Side-chain swaps in a minibinder against a DUF1905 domain-containing protein

A proline near the start of a helix offers its nonpolar ring at the heart of this binding site. The target is a DUF1905 domain-containing protein from Mycobacteriales, and the site spans helices rich in alanine and glutamate, along with an acidic tail. The binder has 72 residues. All structures here are computed rather than measured, as is every verdict on whether a swap strengthens, weakens or maintains binding.

Target sequence: MDVDLVAAAAPRSDQINADDLIGGPQIVTITEVRKGNSDQPVEIVTAEFGPGRPYRPGKSMLRVLIEVWGKKSGTYVGRKLVIYRDPEITFGPSKVGGIRISHMSNLDKAKSIPLTKTRGKKELFRVEPLPDAPPTITNEQAAEIAEGISQAANRDELNEIAAQLKTFDLAVHRDPLFELWKARLAELENPQIQEPGESATTEGDSQ

Starting binder: MREGFYYFDRLLQNLDAARSFLKELFRRFPRTLRGFEDFDVDKASKEELEALFYIMRALFFRAYPEYRDYRR

Predicted complex (target, then binder):
Amino acid sequence: MDVDLVAAAAPRSDQINADDLIGGPQIVTITEVRKGNSDQPVEIVTAEFGPGRPYRPGKSMLRVLIEVWGKKSGTYVGRKLVIYRDPEITFGPSKVGGIRISHMSNLDKAKSIPLTKTRGKKELFRVEPLPDAPPTITNEQAAEIAEGISQAANRDELNEIAAQLKTFDLAVHRDPLFELWKARLAELENPQIQEPGESATTEGDSQ
Amino acid sequence: MREGFYYFDRLLQNLDAARSFLKELFRRFPRTLRGFEDFDVDKASKEELEALFYIMRALFFRAYPEYRDYRR
């Protein structure tokens, strides 16, 4: 039986570990803030990891939380964090992982917080606002973007428009704008398709 | 056709009329309105029809700017 080695090598099952974040940053929603132990005095329970696996911030990240959201831990419930594994903490011989915070909800603009690194030297730690949701595109914005798609001269311009679209919740405009984008790309890749007999000079149609 | 572009809000009060207008636009101007061939106008919600109208109007007036002069 060889399961014993796997169990002995497993990370602590009573907290979020930096190894849980090797796949990239994760958004978590705070459901409870409670007292921890003398070494890690705060436990932050999240919906995504459950009450048995709280986030236990170190002193630096606890200072970040206090600087951004304040000292009343009850106000943290319902707010969101983006947590990630900090590879610089893994440069030491025991790289047990710094979980750091890259984004926080309920923050209007990015904030830089001085953290002590070594021998009293300070390092600015930047945290970004976590956007609640991309703004919903308006009908007028969608129309302007549709005109831009029709006028795009090449794939690079279409790719720029695609990046612009990603800044919105497209709502009901997603399918029409995507179809226009695909149709324009096809026109640019085969320019001989463009000249049928359609024209406004057939205005007699609309009596 | 020209009236539909300026009074589409009235057409949306009767969705069958709005759908018929958009289908007629697709039929008459397939190159100007290319890209909507697979859009199911008959199953579209009122919001989807309004969204489609805004995009189609912009494309149509881009191709035929002389029709843009209607006063609001």

In the starting model, the binder's F36, F39 and I55 gather around that proline, target P176. The binder's third helix lies against the target's helices, while the loop before it reaches target E187 and the tail around E198. Every swap below is in the binder, and each candidate is built on and compared with the best design so far.

1. The first candidate carries E50L, in helix 3. Predicted affinity falls. The glutamate only grazes target N139, yet with leucine there the binder cannot be placed reliably. So faint a contact does not explain the loss, though a greasy side chain may be a poor fit at a polar rim. E50 stays.

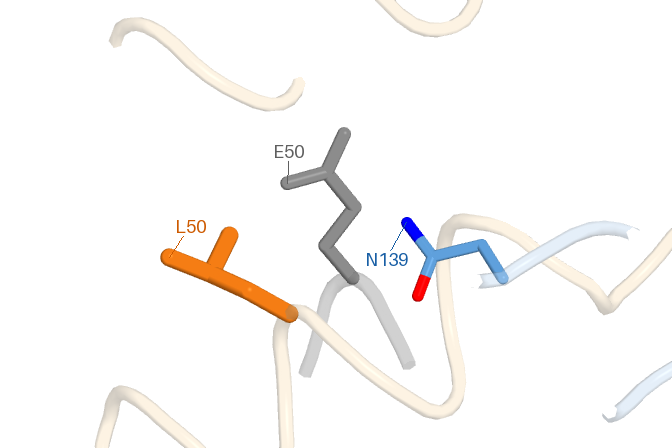
E50L near target N139, overlaid on the earlier pose, with the old side chain gray, the new one orange and target residues blue. Only one of the repeated predictions is pictured each time, with dashes for its possible hydrogen bonds; the text goes by what most predictions agree on, which may be fewer bonds.

2. With A58S, also in helix 3, predicted affinity falls. The alanine's methyl group rests against target A143 and E147, whereas the serine variant has no dependable binding mode. A hydroxyl may be costly here because it must shed water without finding a good partner. The starting design remains the best so far.

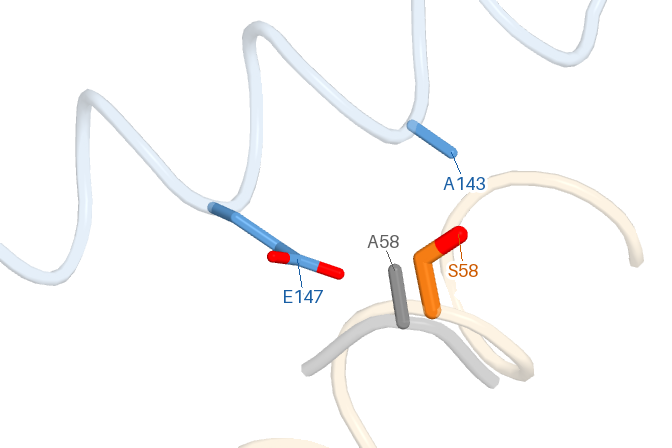
A58S overlaid on the earlier pose, beside target A143 and E147.

3. D38N and F39I change neighbors in the loop before helix 3, and predicted affinity rises sharply. D38 has no lasting contact, but N38 touches and hydrogen-bonds to target E179. I39 keeps the phenylalanine's contact with target P176 and also reaches E179, while binder R34 gains a salt bridge to target E195. Trading an acid for a neutral amide plausibly turns repulsion from E179 into attraction, although the two swaps cannot be credited separately. Both are carried forward.

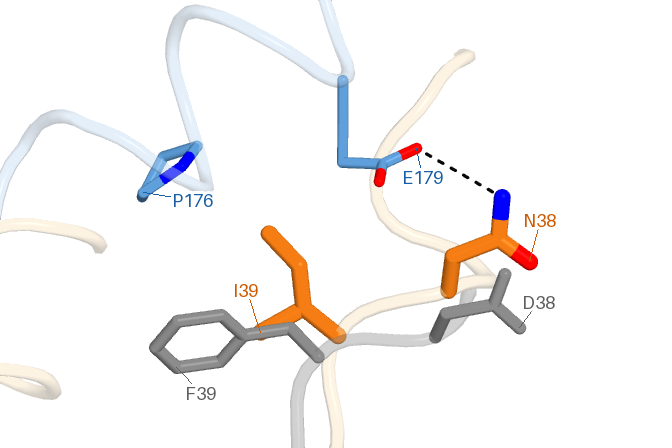
D38N and F39I with target P176 and E179.

4. This candidate combines M1R at the N-terminus with R28V in helix 2. Predicted affinity falls steeply. Neither residue at position 1 holds on to the target. R28 skims E198, S199 and T202 in the target's tail, V28 only brushes E203, and binder F29 loses its contact with target S199. A long, positive side chain may suit the acidic tail better, but M1R could share the blame. Neither is kept.

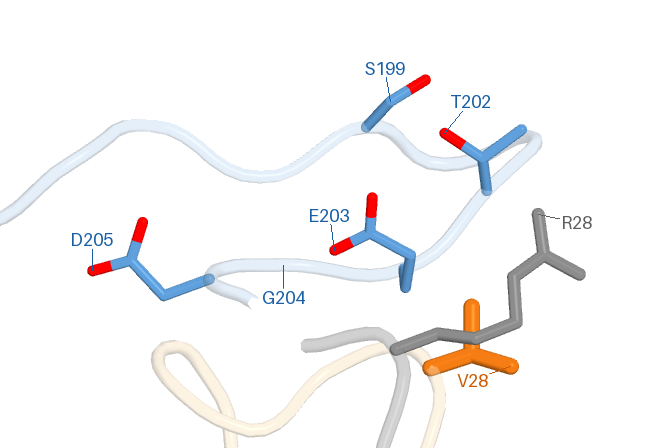
R28V with target S199, T202, E203, G204 and D205.

5. F60V shrinks a side chain in helix 3, and predicted affinity rises. Neither residue makes a persistent contact with the target. Elsewhere, binder R62 comes to rest on target E147, and binder F29 lets go of target S199 and A200. The benefit is presumably indirect, perhaps a change in how helix 3 settles against the rest of the binder. V60 joins the best design so far.

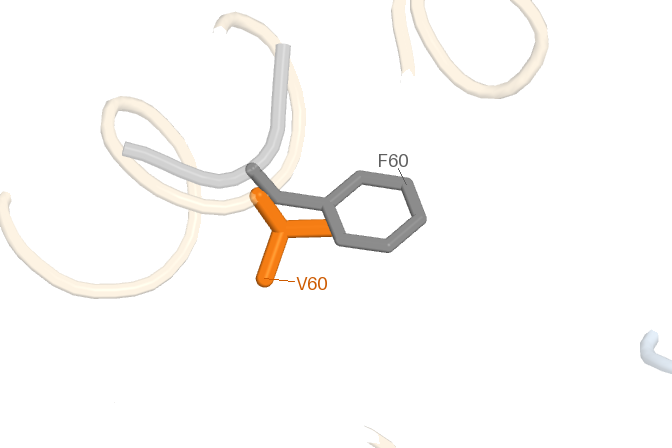
F60V, with no target residue close enough to be drawn.

6. When the loop takes R34H and I39E together, predicted affinity falls a long way. R34 lies against target A183 and forms a salt bridge with E187, and I39 covers target P176 and E179. The variant yields no trustworthy complex. Histidine is probably too short and too weakly charged to replace the arginine, and glutamate would put an acid beside E179. Either could do the damage, and both are dropped.

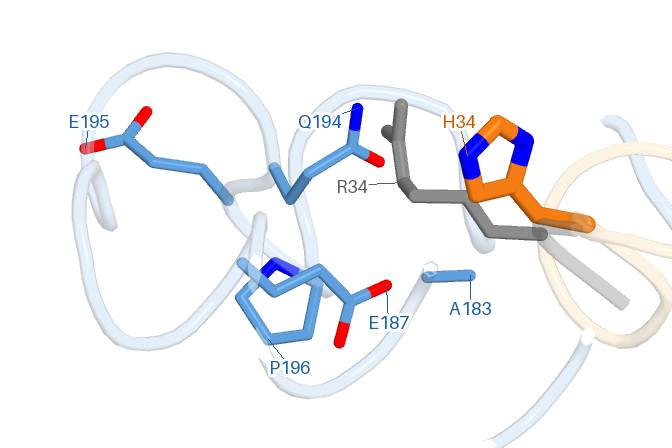
R34H with target A183, E187, Q194, E195 and P196.

7. Y54T, in helix 3, leaves predicted affinity about the same. Threonine meets target N139 as tyrosine does, and binder L59 picks up a contact with target E147. The aromatic ring therefore seems dispensable, since a small neutral side chain can serve. With no clear gain, Y54 is retained.

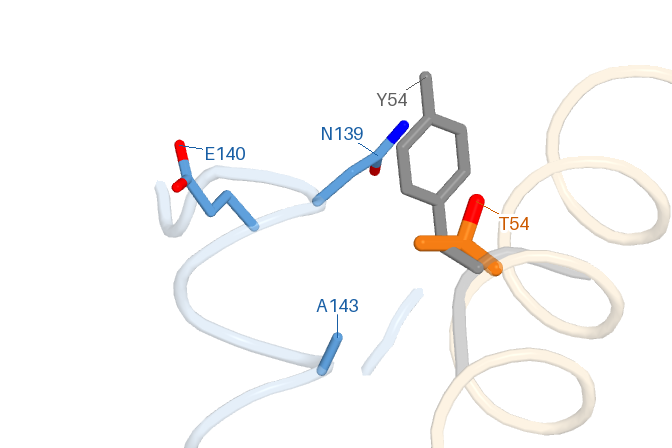
Y54T with target N139, E140 and A143.

8. The next candidate puts A58Y into helix 3. The result is a large fall in predicted affinity. Tyrosine keeps the alanine's contacts with target A143 and E147, adds E144 and hydrogen-bonds to E147, and binder Y54 and L59 gain contacts too. However, binder A51 loses target H173, and binder I55 loses target A142 and A146. The bulky ring probably levers the helix out of its close fit, so new contacts alone are a poor guide. A58 stays.

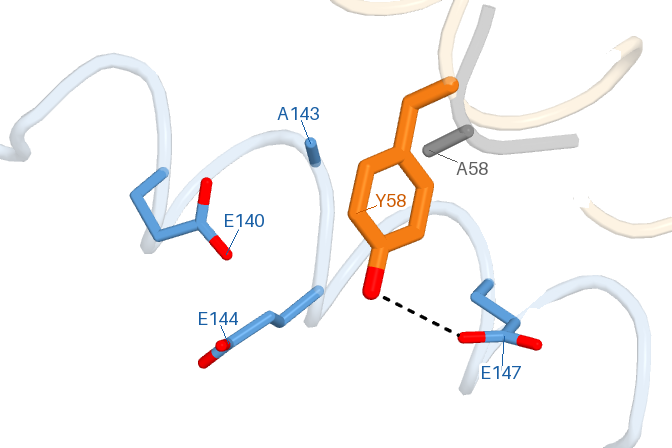
A58Y with target E140, A143, E144 and E147.

9. R28I in helix 2 is paired with E50L in helix 3, and predicted affinity falls heavily. R28 loosely follows the target's tail from E198 to S206, and E50 grazes target N139. Neither replacement keeps a stable contact, and the binder docks differently. E50L was unfavorable alone in an earlier background, so the loss cannot be assigned simply to R28I. Both are discarded.

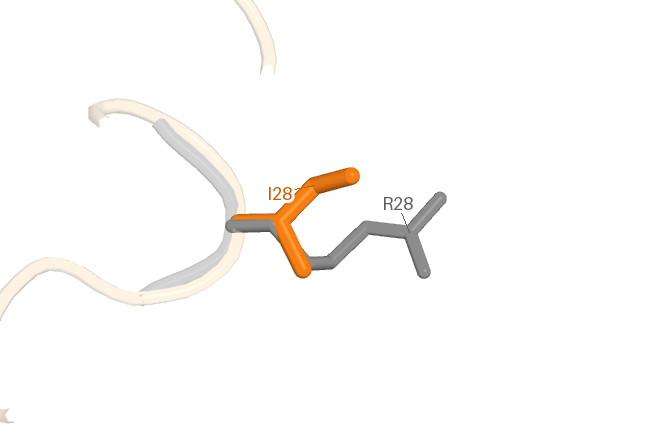
R28I, with the old binder overlaid on the new pose and no target residue close enough to be drawn.

10. With I39K in the loop and Y54H in helix 3, predicted affinity falls sharply. The original residues touch target P176 and E179, and target N139, respectively, but the variant finds no convincing placement. Lysine might look like a partner for E179, yet it may cover the proline less well than isoleucine does. The histidine could equally be responsible, and neither swap is adopted.

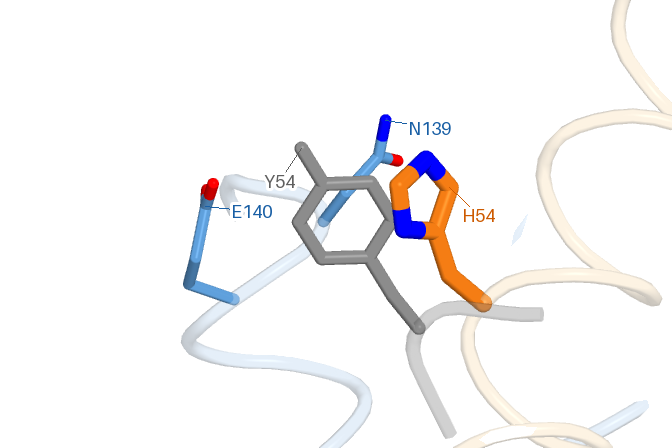
Y54H with target N139 and E140.

11. R28N and R34L replace arginines in helix 2 and the following loop. Predicted affinity falls. N28 remains in light contact with the target's tail. L34 still leans on target A183 but gives up the salt bridge to E187, as leucine can mimic only the hydrocarbon part of arginine. That lost charge pair is a likely cause, though R28N may contribute. Both arginines stay.

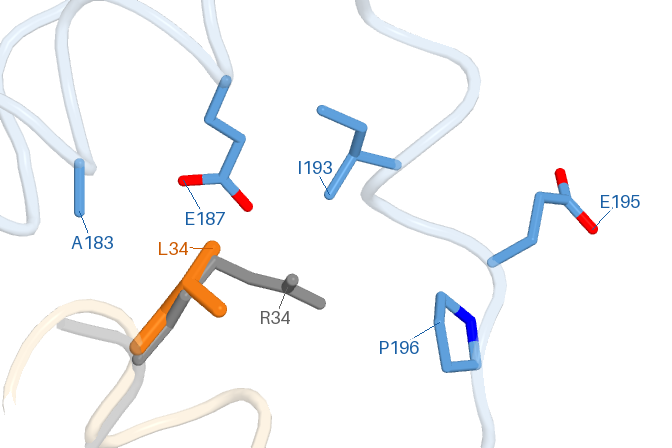
R34L with target A183, E187, I193, E195 and P196.

12. Where helix 2 runs into the loop, this candidate carries R28E and F29Y, and predicted affinity falls. Y29 sits against target E198 just as F29 does, while E28 brushes only E198 and S199 of the stretch that arginine skims. Reversing a charge beside an acidic tail is plausibly unfavorable, but its effect is not separated from that of the tyrosine. The pair is set aside.

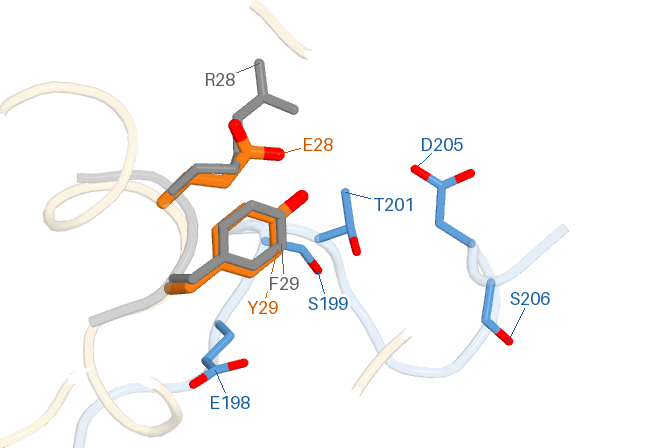
R28E and F29Y with target E198, S199, T201, D205 and S206.

13. F29M in the loop comes with E47K in helix 3. Predicted affinity holds roughly steady. Methionine preserves the contact with target E198, and position 47 hardly reaches target V172 with either charge. Binder I39 shifts from target P176 to D175. Both swapped positions appear to allow some latitude, but the best design so far is unchanged.

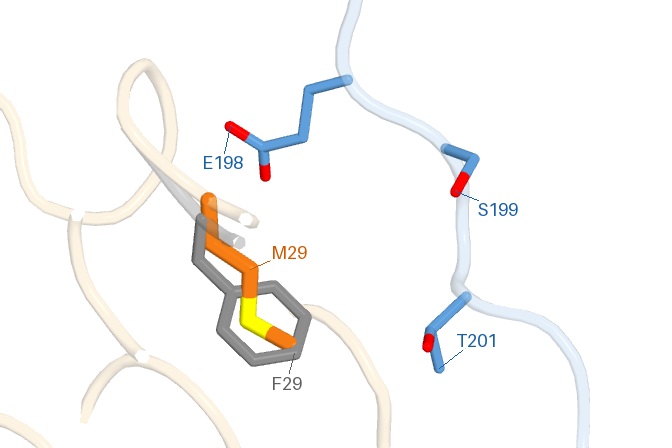
F29M with target E198, S199 and T201.

14. Combining R28S in helix 2 with A51I in helix 3 makes predicted affinity fall steeply. R28 has only glancing contacts with the target's tail, whereas A51 nestles against target V172 and H173. No reliable complex emerges for the variant. A branched isoleucine may not fit in the alanine's space, though losing the arginine may also matter. Neither swap goes forward.

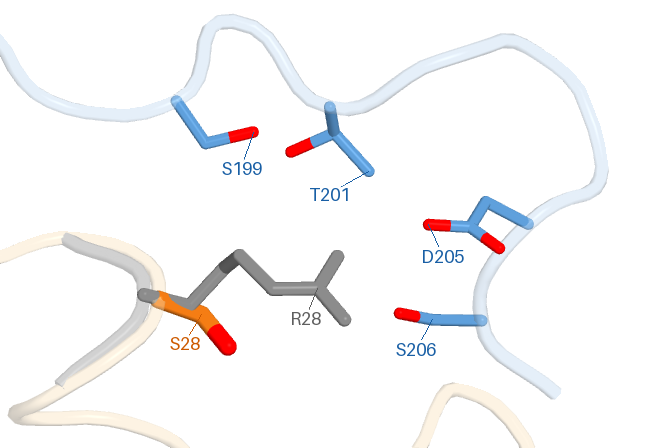
R28S overlaid on the earlier pose, with target S199, T201, D205 and S206.

15. This candidate has F36L in the loop before helix 3 and Y67F near the C-terminus. Predicted affinity rises. Leucine keeps the phenylalanine's contacts with target P176 and L180, and position 67 has no regular target contact before or after. Binder I39 trades target E179 for D175. Leucine may fit the nonpolar patch more comfortably, but the contacts do not settle which swap helps. Both enter the best design so far.

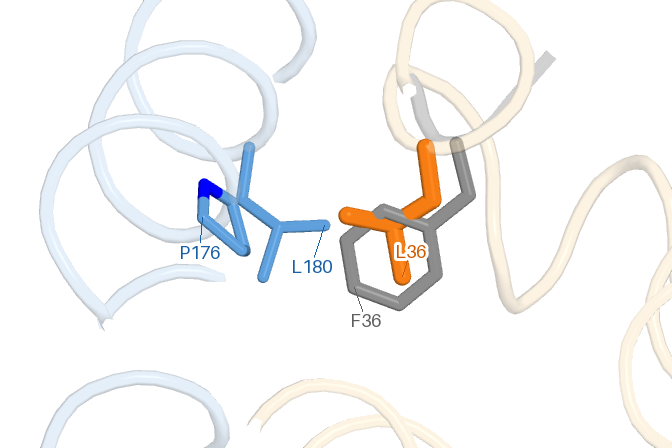
F36L with target P176 and L180.

16. With Y54R alone in helix 3, predicted affinity falls by a wide margin. Tyrosine lies against target N139, while the arginine variant cannot be docked with any certainty. Since threonine was tolerated here, the trouble is more likely arginine's length or charge than the missing ring. An acidic target evidently need not favor a positive residue everywhere. Y54 is kept.

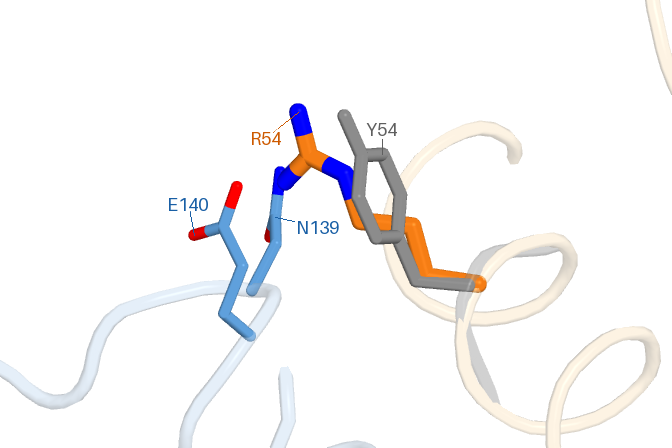
Y54R overlaid on the earlier pose, with target N139 and E140.

17. E48Q and L52I, a turn apart in helix 3, leave predicted affinity essentially level. Q48 maintains the contact with target V172, and I52 the one with target P176. Binder I55 gains a contact with P176, while binder R31 no longer rests against target E198. These conservative swaps seem to do the same jobs as the originals, and they are not retained.

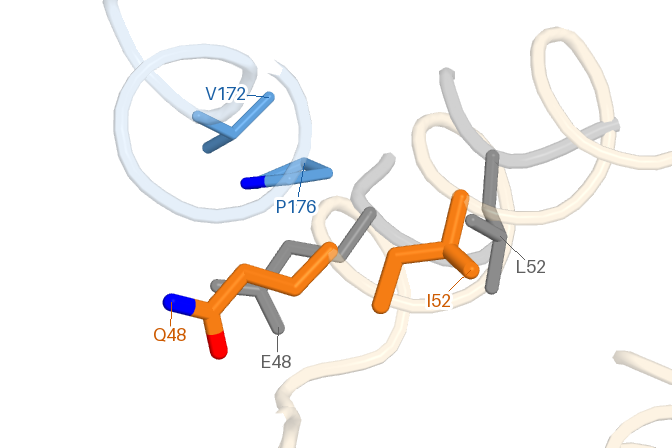
E48Q and L52I with target V172 and P176.

The best design overall is candidate 15, which carries F36L, D38N, F39I, F60V and Y67F. Its predicted affinity is far higher than that of the start, and its interface is modelled with confidence.

Final binder: MREGFYYFDRLLQNLDAARSFLKELFRRFPRTLRGLENIDVDKASKEELEALFYIMRALVFRAYPEFRDYRR

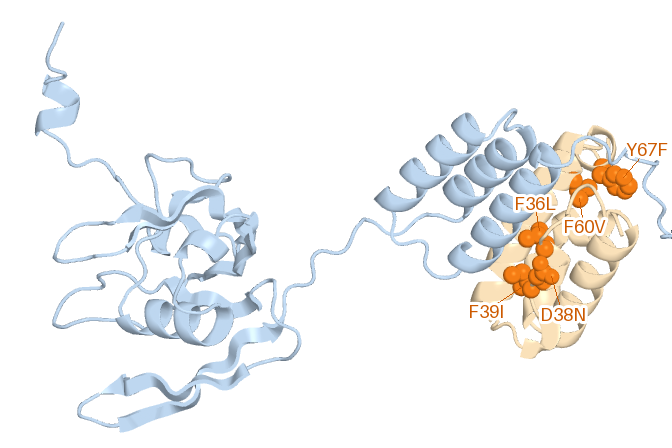
The whole final complex, with the target pale blue, the binder pale orange and the side chains that differ from the start as orange spheres.

Against this target, the predictions favor a nonpolar center. Binder L36, I39 and L52 surround target P176, while binder I55 and L59 between them cover target A142, A146, L177 and L180. Alanine is preferred over both serine and tyrosine at binder position 58, and alanine probably suits position 51 as well. Position 54, facing target N139, accepts neutral tyrosine or threonine. Away from the interface, valine is favored over phenylalanine at position 60.

Around that center, the models favor specific partners for the target's glutamates: binder N38 for E179, R34 for E187, R62 for E147, and T32, Y64 and the backbone of R31 for E198. Binder R28 seems worth keeping near the acidic tail, since every candidate that replaces it loses predicted affinity, although each also carries a second swap. The predictions argue against bulk or a hydroxyl at binder position 58, arginine at 54 and leucine at 50. On the weaker evidence of paired swaps, they also discourage either charge at 39, a larger residue at 51 and giving up the arginine at 34.